Mutating a minibinder against shikimate kinase

The starting design was a 65-residue minibinder of three helices, the first two of which lay against shikimate kinase from Actinomycetota. All structures and binding effects described here came from computation, not from measurement.

Target sequence: MTTRGVVLIGPMGSGKSAVGRALAARLDLDHVDTDASVVEQVGATIPEIFDRDGEEAFREGESASLDAALRRMPCVVSTGGGVVEREANRDRLAGSGALIVWLDADIDTLSGRVGDGRGRPLLTGDPKAALARTVGSRAPLYEEVADVRLDTTDLTTGHCVDAILALLDHEVPA

Starting design: MYDRLKTGYAYRIERIIRALEEAGENPELARILLSMLLDSIERFARYMTPEEYRRFMRELRRLGQ

Here is the predicted structure of the unmutated complex.
Amino acid sequence: MTTRGVVLIGPMGSGKSAVGRALAARLDLDHVDTDASVVEQVGATIPEIFDRDGEEAFREGESASLDAALRRMPCVVSTGGGVVEREANRDRLAGSGALIVWLDADIDTLSGRVGDGRGRPLLTGDPKAALARTVGSRAPLYEEVADVRLDTTDLTTGHCVDAILALLDHEVPA
Amino acid sequence: MYDRLKTGYAYRIERIIRALEEAGENPELARILLSMLLDSIERFARYMTPEEYRRFMRELRRLGQ
Repeated sequence: MTTRGVVLIGPMGSGKSAVGRALAARLDLDHVDTDASVVEQVGATIPEIFDRDGEEAFREGESASLDAALRRMPCVVSTGGGVVEREANRDRLAGSGALIVWLDADIDTLSGRVGDGRGRPLLTGDPKAALARTVGSRAPLYEEVADVRLDTTDLTTGHCVDAILALLDHEVPA
Repeated sequence: MYDRLKTGYAYRIERIIRALEEAGENPELARILLSMLLDSIERFARYMTPEEYRRFMRELRRLGQ
């Protein structure tokens, strides 16, 4: 049981990139970020892909990047918050053999980590409410594919990595 | 999809229990693993009949002893 990869799913702001990078370093595995892979392969930012080609084109690139990442197993894969929207991606995740970890946090924490970038940190309302609706609608999809849920609200990156490592050390005997 | 979730949850929960048993010298890690365990049990219970749940809880008690 020396060759199991990890896939991190969950909402934007849950720590997938930081945890994924630190976990990959601890395991001496490659770290793959599927959103970064789409940007690199297309040569355009995600907003540009949406504006130019529409959301469906982004979702096709996202699916291709996920499939490519899973072919590189064992590795640590950080995914975009919407990767679970497409049923085919949920099937790929379920069939991958990787440990699938749903990183989550309370909405105040997610909103703060995402930030507004406007210098108005006390602003609340529509952007936070929109994030909450998106996270809420996706939660059943994360639950469908995840092996475990890890609430990162009050945890450091190191705490999250330690918990995931502990789970990897205890594979059920064949 | 429901069938795959039900057959996989017992395996996943057992993995967390084993990790928790070995984390006893690290109380912070143990608290995190316990939280993950309780969350997994709650989610798994949603897919069970009452009889399946009773059988599952008996097995969990056995593993903890």

The binder's Ile16, Ala19, Leu29, Ile32, Leu33 and Met36 covered a largely nonpolar patch that included the target's Val148, Leu150, Leu155, Ala163, Ala166 and Leu167. Around it, binder Arg12, Arg15 and Asp39 formed salt bridges with target Asp147, Glu171 and Arg149, respectively, while binder Arg43 and Arg46 both paired with target Glu143.

1. Consider M1Q with R43N, which worsened predicted binding. Binder position 1 had no lasting contact with the target as either residue. Binder Arg43 had lain against target Trp102 and paired with Glu143, whereas the shorter, neutral asparagine merely touched Glu143. Losing that reach and charge was a plausible cause, though the mutations were not separated. The starting design was retained.

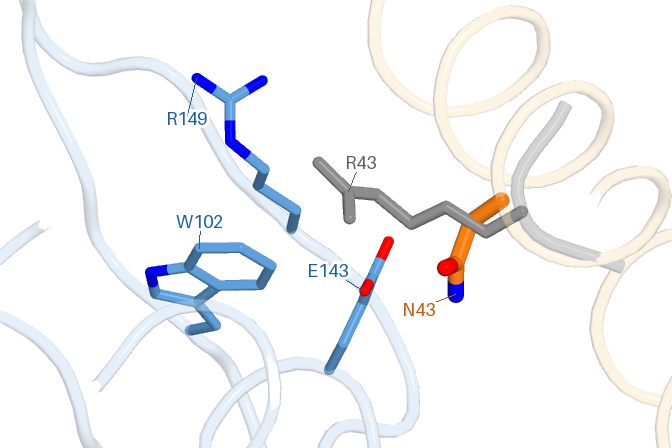
R43N, with the old side chain in gray, the new one in orange, and target Trp102, Glu143 and Arg149 in blue. These views use one predicted model apiece and draw its polar contacts as dashes; only those that persist from model to model count as bonds in the text.

2. Swapped into the starting design, F56Y greatly boosted predicted binding. Neither ring at this site in the binder's third helix made steady contact with the target, although binder Arg15 gained packing against target Leu99. The effect may have been indirect, since the contacts hardly explained its size. This variant became the best design so far.

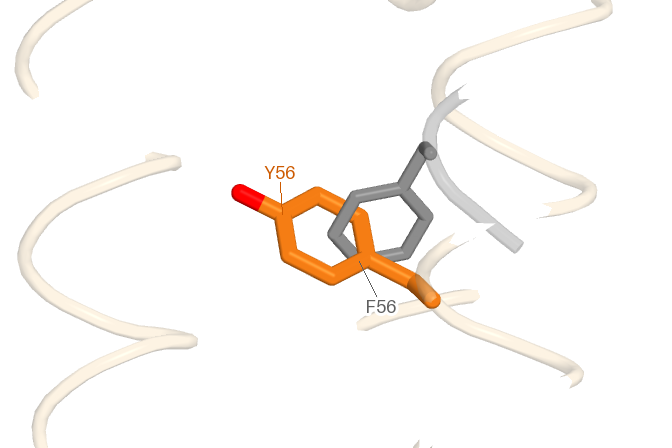
F56Y, with the old binder laid onto the new pose and no target residue near enough to draw.

3. Versus the best design so far, the E14L variant was predicted to bind about equally well. Position 14 in the binder's first helix did not engage the target as glutamate or leucine, which may be why removing its charge mattered little. The mutation was not kept.

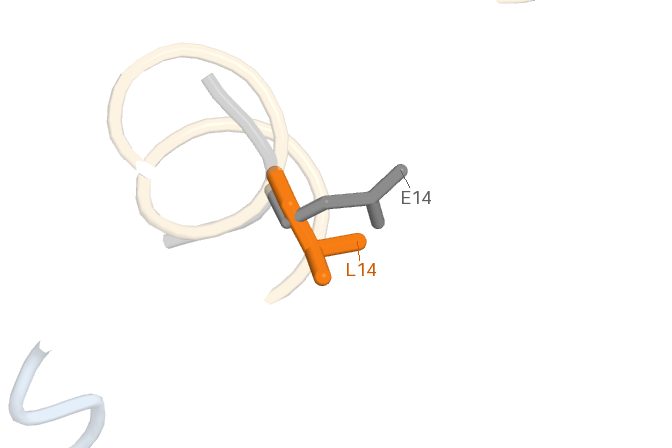
E14L, with no target residue close enough to be shown.

4. Next came R15K with R43Y, and predicted affinity fell sharply. Binder Arg15 had rested against target Leu99 and Leu167; lysine instead formed a salt bridge with Glu171 and sat near the like charge of the target's Arg4. Binder Tyr43 touched target Glu143, as arginine had, but offered it no positive charge. This variant alone could not apportion the loss, and both mutations were dropped.

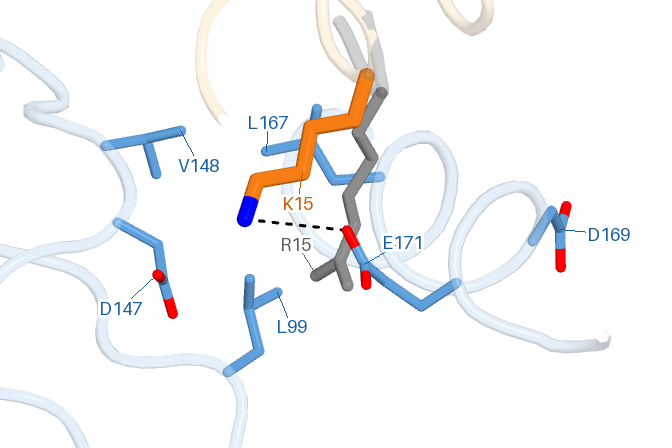
R15K among target residues including Leu99, Leu167 and Glu171.

5. Take I16V, which left predicted binding about where it was. Ile16, in the binder's first helix, had touched target Val148 and Leu167, while valine, one carbon smaller, reached only Leu167. The site apparently tolerated a slightly smaller nonpolar group, but isoleucine stayed.

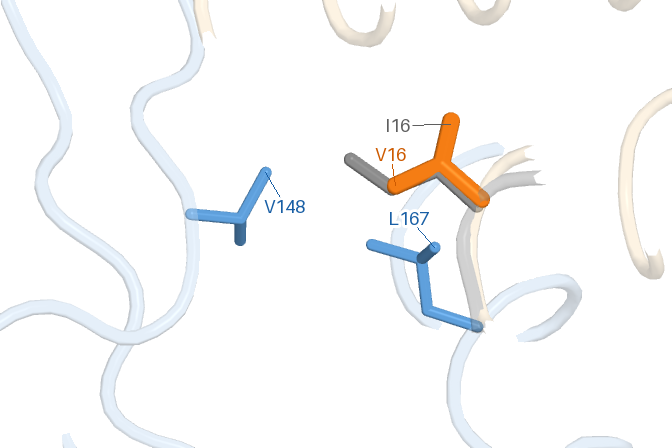
I16V beside target Val148 and Leu167.

6. Introduced together into the best design so far, L33F and M36F severely impaired modelled binding. On the binder's second helix, Phe33 added target Ala166 to its contact with Leu167, and Phe36 kept Leu150 but exchanged Val148 for Arg149 and Ala163. Meanwhile, binder Arg15 and Ile16 both lost target Leu167. One or both bulky rings may have crowded the first helix away from that surface. Neither was kept.

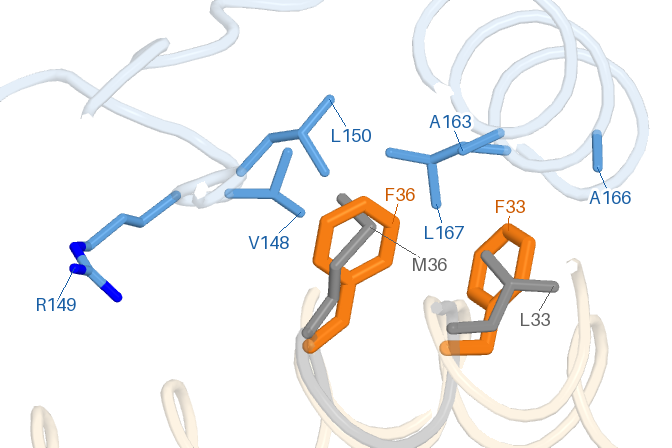
L33F and M36F with target Val148, Arg149, Leu150, Ala163, Ala166 and Leu167.

7. Compared with the best design so far, the variant carrying D39A and F44H was predicted to be the weaker binder. Alanine removed the salt bridge between binder Asp39 and target Arg149, while position 44, also in the second helix, had no stable target contact before or after. Either the lost charge pair or the more polar histidine could have been responsible. Both mutations were set aside.

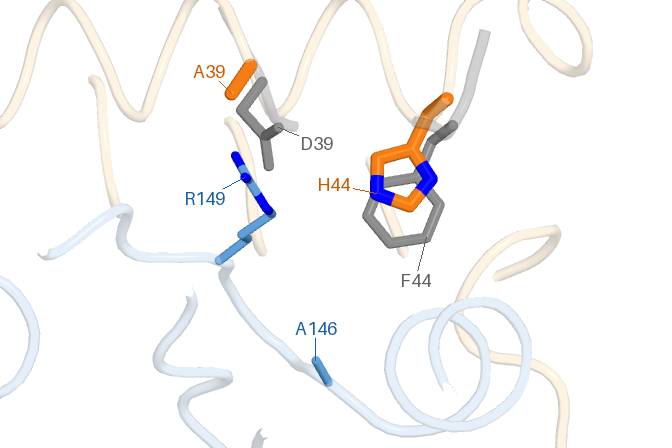
D39A and F44H near target Ala146 and Arg149.

8. For I16V with R43Y, computed affinity was much lower. Binder Val16 again lost target Val148, and Tyr43 added a hydrogen bond to target Glu143. Because I16V alone had made little difference, suspicion fell on the tyrosine. The pair was not carried forward.

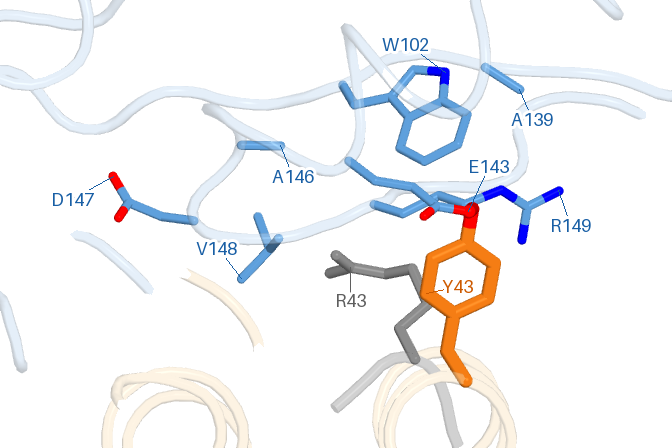
R43Y among target residues including Trp102, Glu143 and Arg149.

9. Consider R43Y alone, which greatly worsened predicted binding. The tyrosine again touched target Glu143 and hydrogen-bonded to it, but a rigid, neutral ring appeared to be a poor substitute for flexible, positive arginine beside this acidic residue. This mutation could by itself have accounted for the losses in variants 4 and 8. Binder Arg43 stayed.

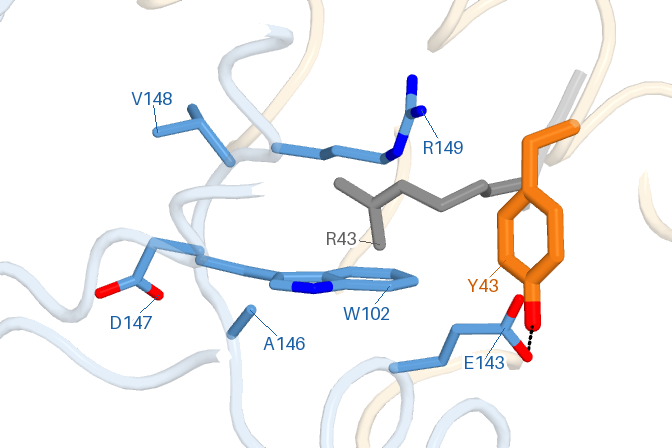
R43Y with target Trp102, Glu143 and the stretch from Ala146 to Arg149.

10. Placed in the best design so far, M36A did not appreciably alter predicted binding. Binder Met36 had packed against target Val148 and Leu150, which alanine only grazed. Elsewhere, the binder's Arg4 gained salt bridges to target Asp91 and Glu144. Either the methionine contributed little or those pairs offset its removal. The mutation was not adopted.

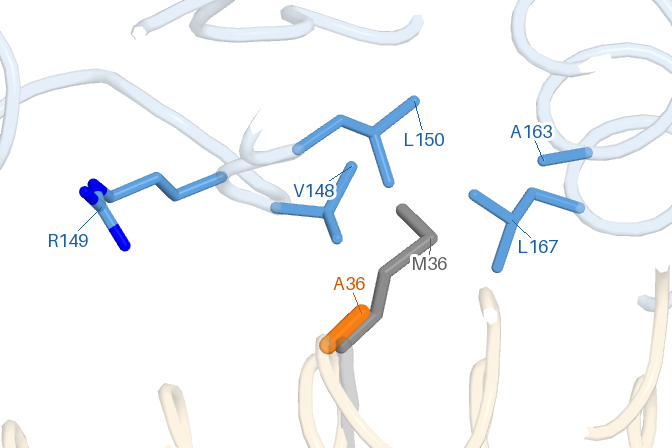
M36A facing target Val148, Arg149, Leu150, Ala163 and Leu167.

11. Against the best design so far, the E22L variant was expected to be about as good a binder. Glu22, in the binder's first helix, had no persistent target contact in that design, and leucine settled against target His170. The added packing seemed to be worth little, and glutamate was retained.

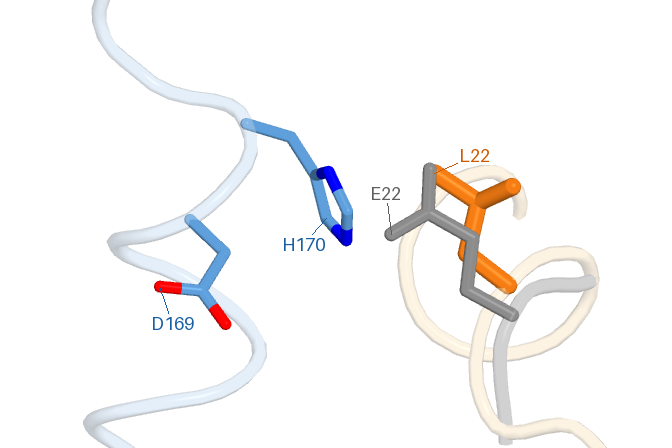
E22L next to target Asp169 and His170.

12. With R12K and I13A, predicted affinity dropped steeply. Binder Lys12 preserved arginine's packing against target Asp147 and added a hydrogen bond to the backbone of Ala146, while binder position 13 made no steady target contact in either form. These contacts did not explain the loss. Arginine's broader charged group may have mattered, or Ile13 may have supported the binder's own fold. Neither mutation was kept.

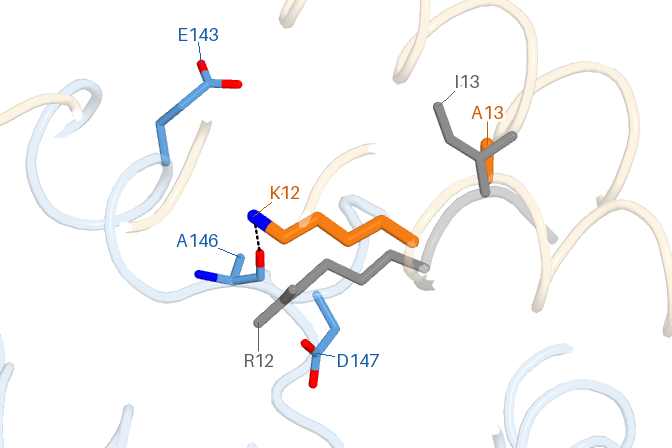
R12K and I13A with target Glu143, Ala146 and Asp147.

13. Take R15Q with L20I, which left modelled binding essentially unchanged. Binder Gln15 gave up target Leu99 and Leu167 for His170 and Glu171, hydrogen-bonding to the backbone of His170. Binder position 20 remained without a regular target contact. A flexible, neutral side chain thus seemed acceptable at position 15, at least in this pairing. The best design so far stood.

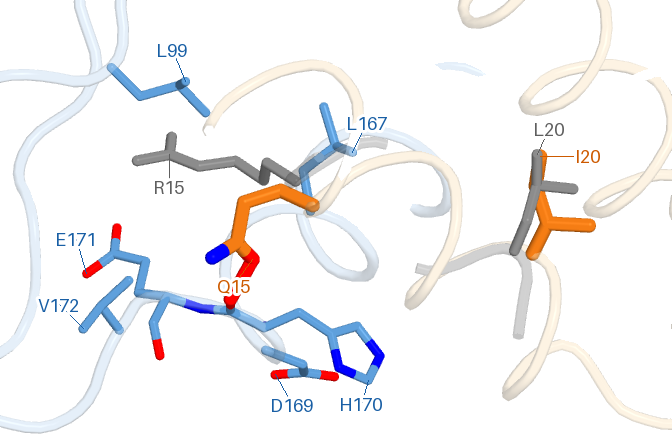
R15Q and L20I with target residues including Leu99, Leu167, His170 and Glu171.

14. Swapped into the best design so far, Y2S and Y11R boosted predicted binding. Neither of these first-helix positions held a steady target contact before or after. Nearby, however, binder Arg4 gained a salt bridge to target Asp91, and binder Arg12 gained hydrogen bonds to the backbone of target Glu143 and Glu144. The pair may have helped this end of the helix settle against the acidic surface, though neither mutation could be credited alone. Both were carried forward alongside F56Y.

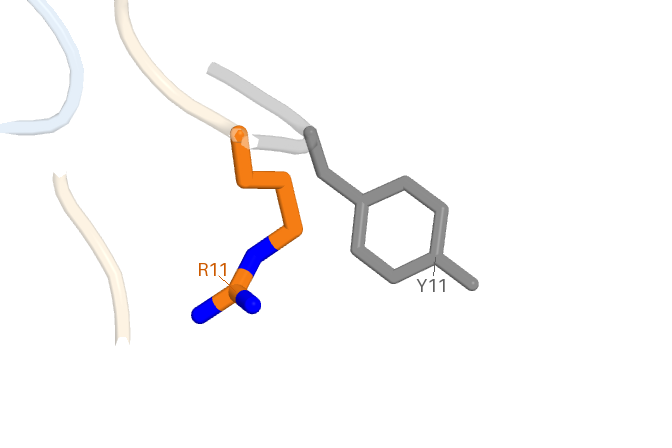
Y11R, with no target residue near enough to appear.

15. Versus this new best design so far, the D39S variant was predicted to bind about as well. Serine only brushed target Arg149, with which binder Asp39 had formed a salt bridge. Contacts also shifted in the first helix, where binder Arg4 traded target Asp91 for Asp147. The bridge to Arg149 appeared dispensable, which cautioned against blaming variant 7 on its loss alone. Aspartate stayed.

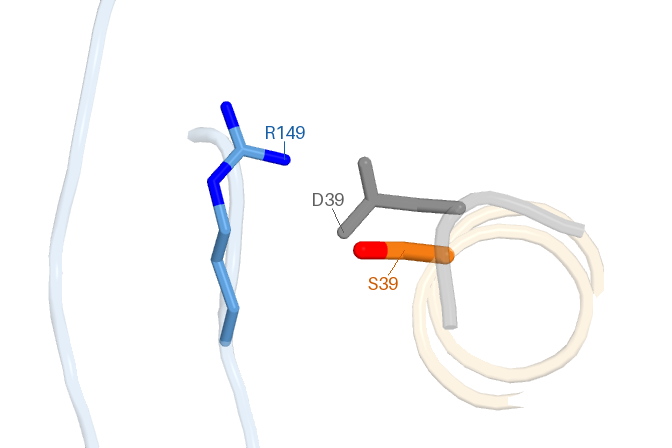
D39S beside target Arg149.

16. Next came L5R, and predicted affinity declined. Like leucine, binder Arg5 lay against target Glu143 and Glu144, and it added a salt bridge to Glu143. However, the bonds that binder Arg4 and Arg12 had gained in variant 14 disappeared. Another arginine may have competed with its neighbors for the same acidic patch, and the mutation was dropped.

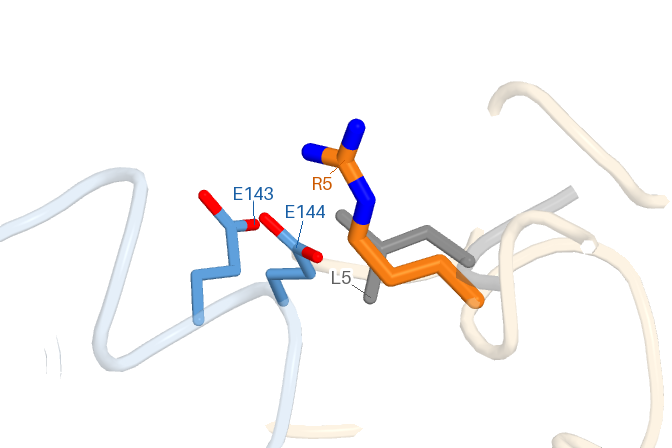
L5R against target Glu143 and Glu144.

17. Consider R15Y, which weakened predicted binding. Binder Tyr15 kept arginine's contacts with target Leu99 and Leu167 and also reached Val148, His170, Glu171 and Val172. Yet binder Leu5 lost target Glu144, and binder Ala19 lost target Ala166. Accommodating the ring may have shifted the first helix, at a cost that the wider contact did not repay. Arginine was retained.

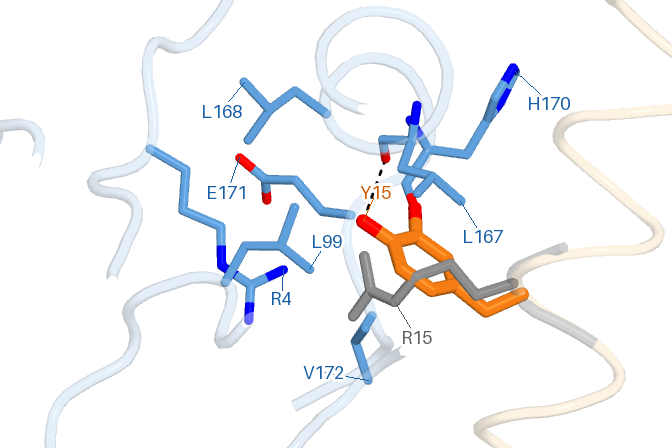
R15Y among target residues including Leu99, Leu167, His170, Glu171 and Val172.

The best design overall was variant 14, carrying Y2S, Y11R and F56Y. It was predicted to bind far better than the starting design, and its interface was modelled with confidence.

Final design: MSDRLKTGYARRIERIIRALEEAGENPELARILLSMLLDSIERFARYMTPEEYRRYMRELRRLGQ

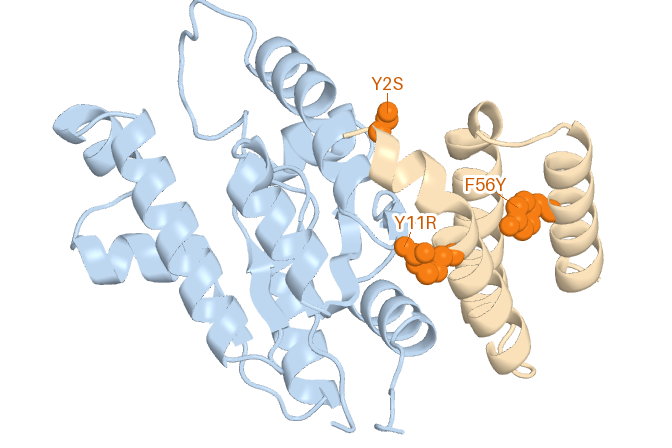
The whole final complex, with the target in pale blue, the binder in pale orange, and side chains that differ from the start as orange spheres.

For this target, the predictions favored a nonpolar center flanked by positive charge. The binder's Ile16, Ala19, Leu29, Ile32, Leu33 and Met36 covered the surface around target Val148, Leu150, Leu155, Ala166 and Leu167. Aliphatic side chains suited this center: a smaller one was tolerated at position 16 or 36, whereas phenylalanines at both 33 and 36 were strongly disfavored.

Along the target's acidic side, the favored arrangement had binder Arg4 pairing with Asp91 and Glu144, binder Arg12 bonding to the backbone of Glu143, Glu144 and Ala146, and binder Arg43 pairing with Glu143, with leucine at position 5. Position 15 appeared to suit a flexible polar side chain, while position 39 did not need its charge. The predictions also favored Tyr56, and Ser2 together with Arg11, although none of these binder residues held a steady target contact in the final design. They argued most clearly against tyrosine at 43, and also against arginine at 5, tyrosine at 15, and the pairs R12K with I13A, M1Q with R43N, and D39A with F44H.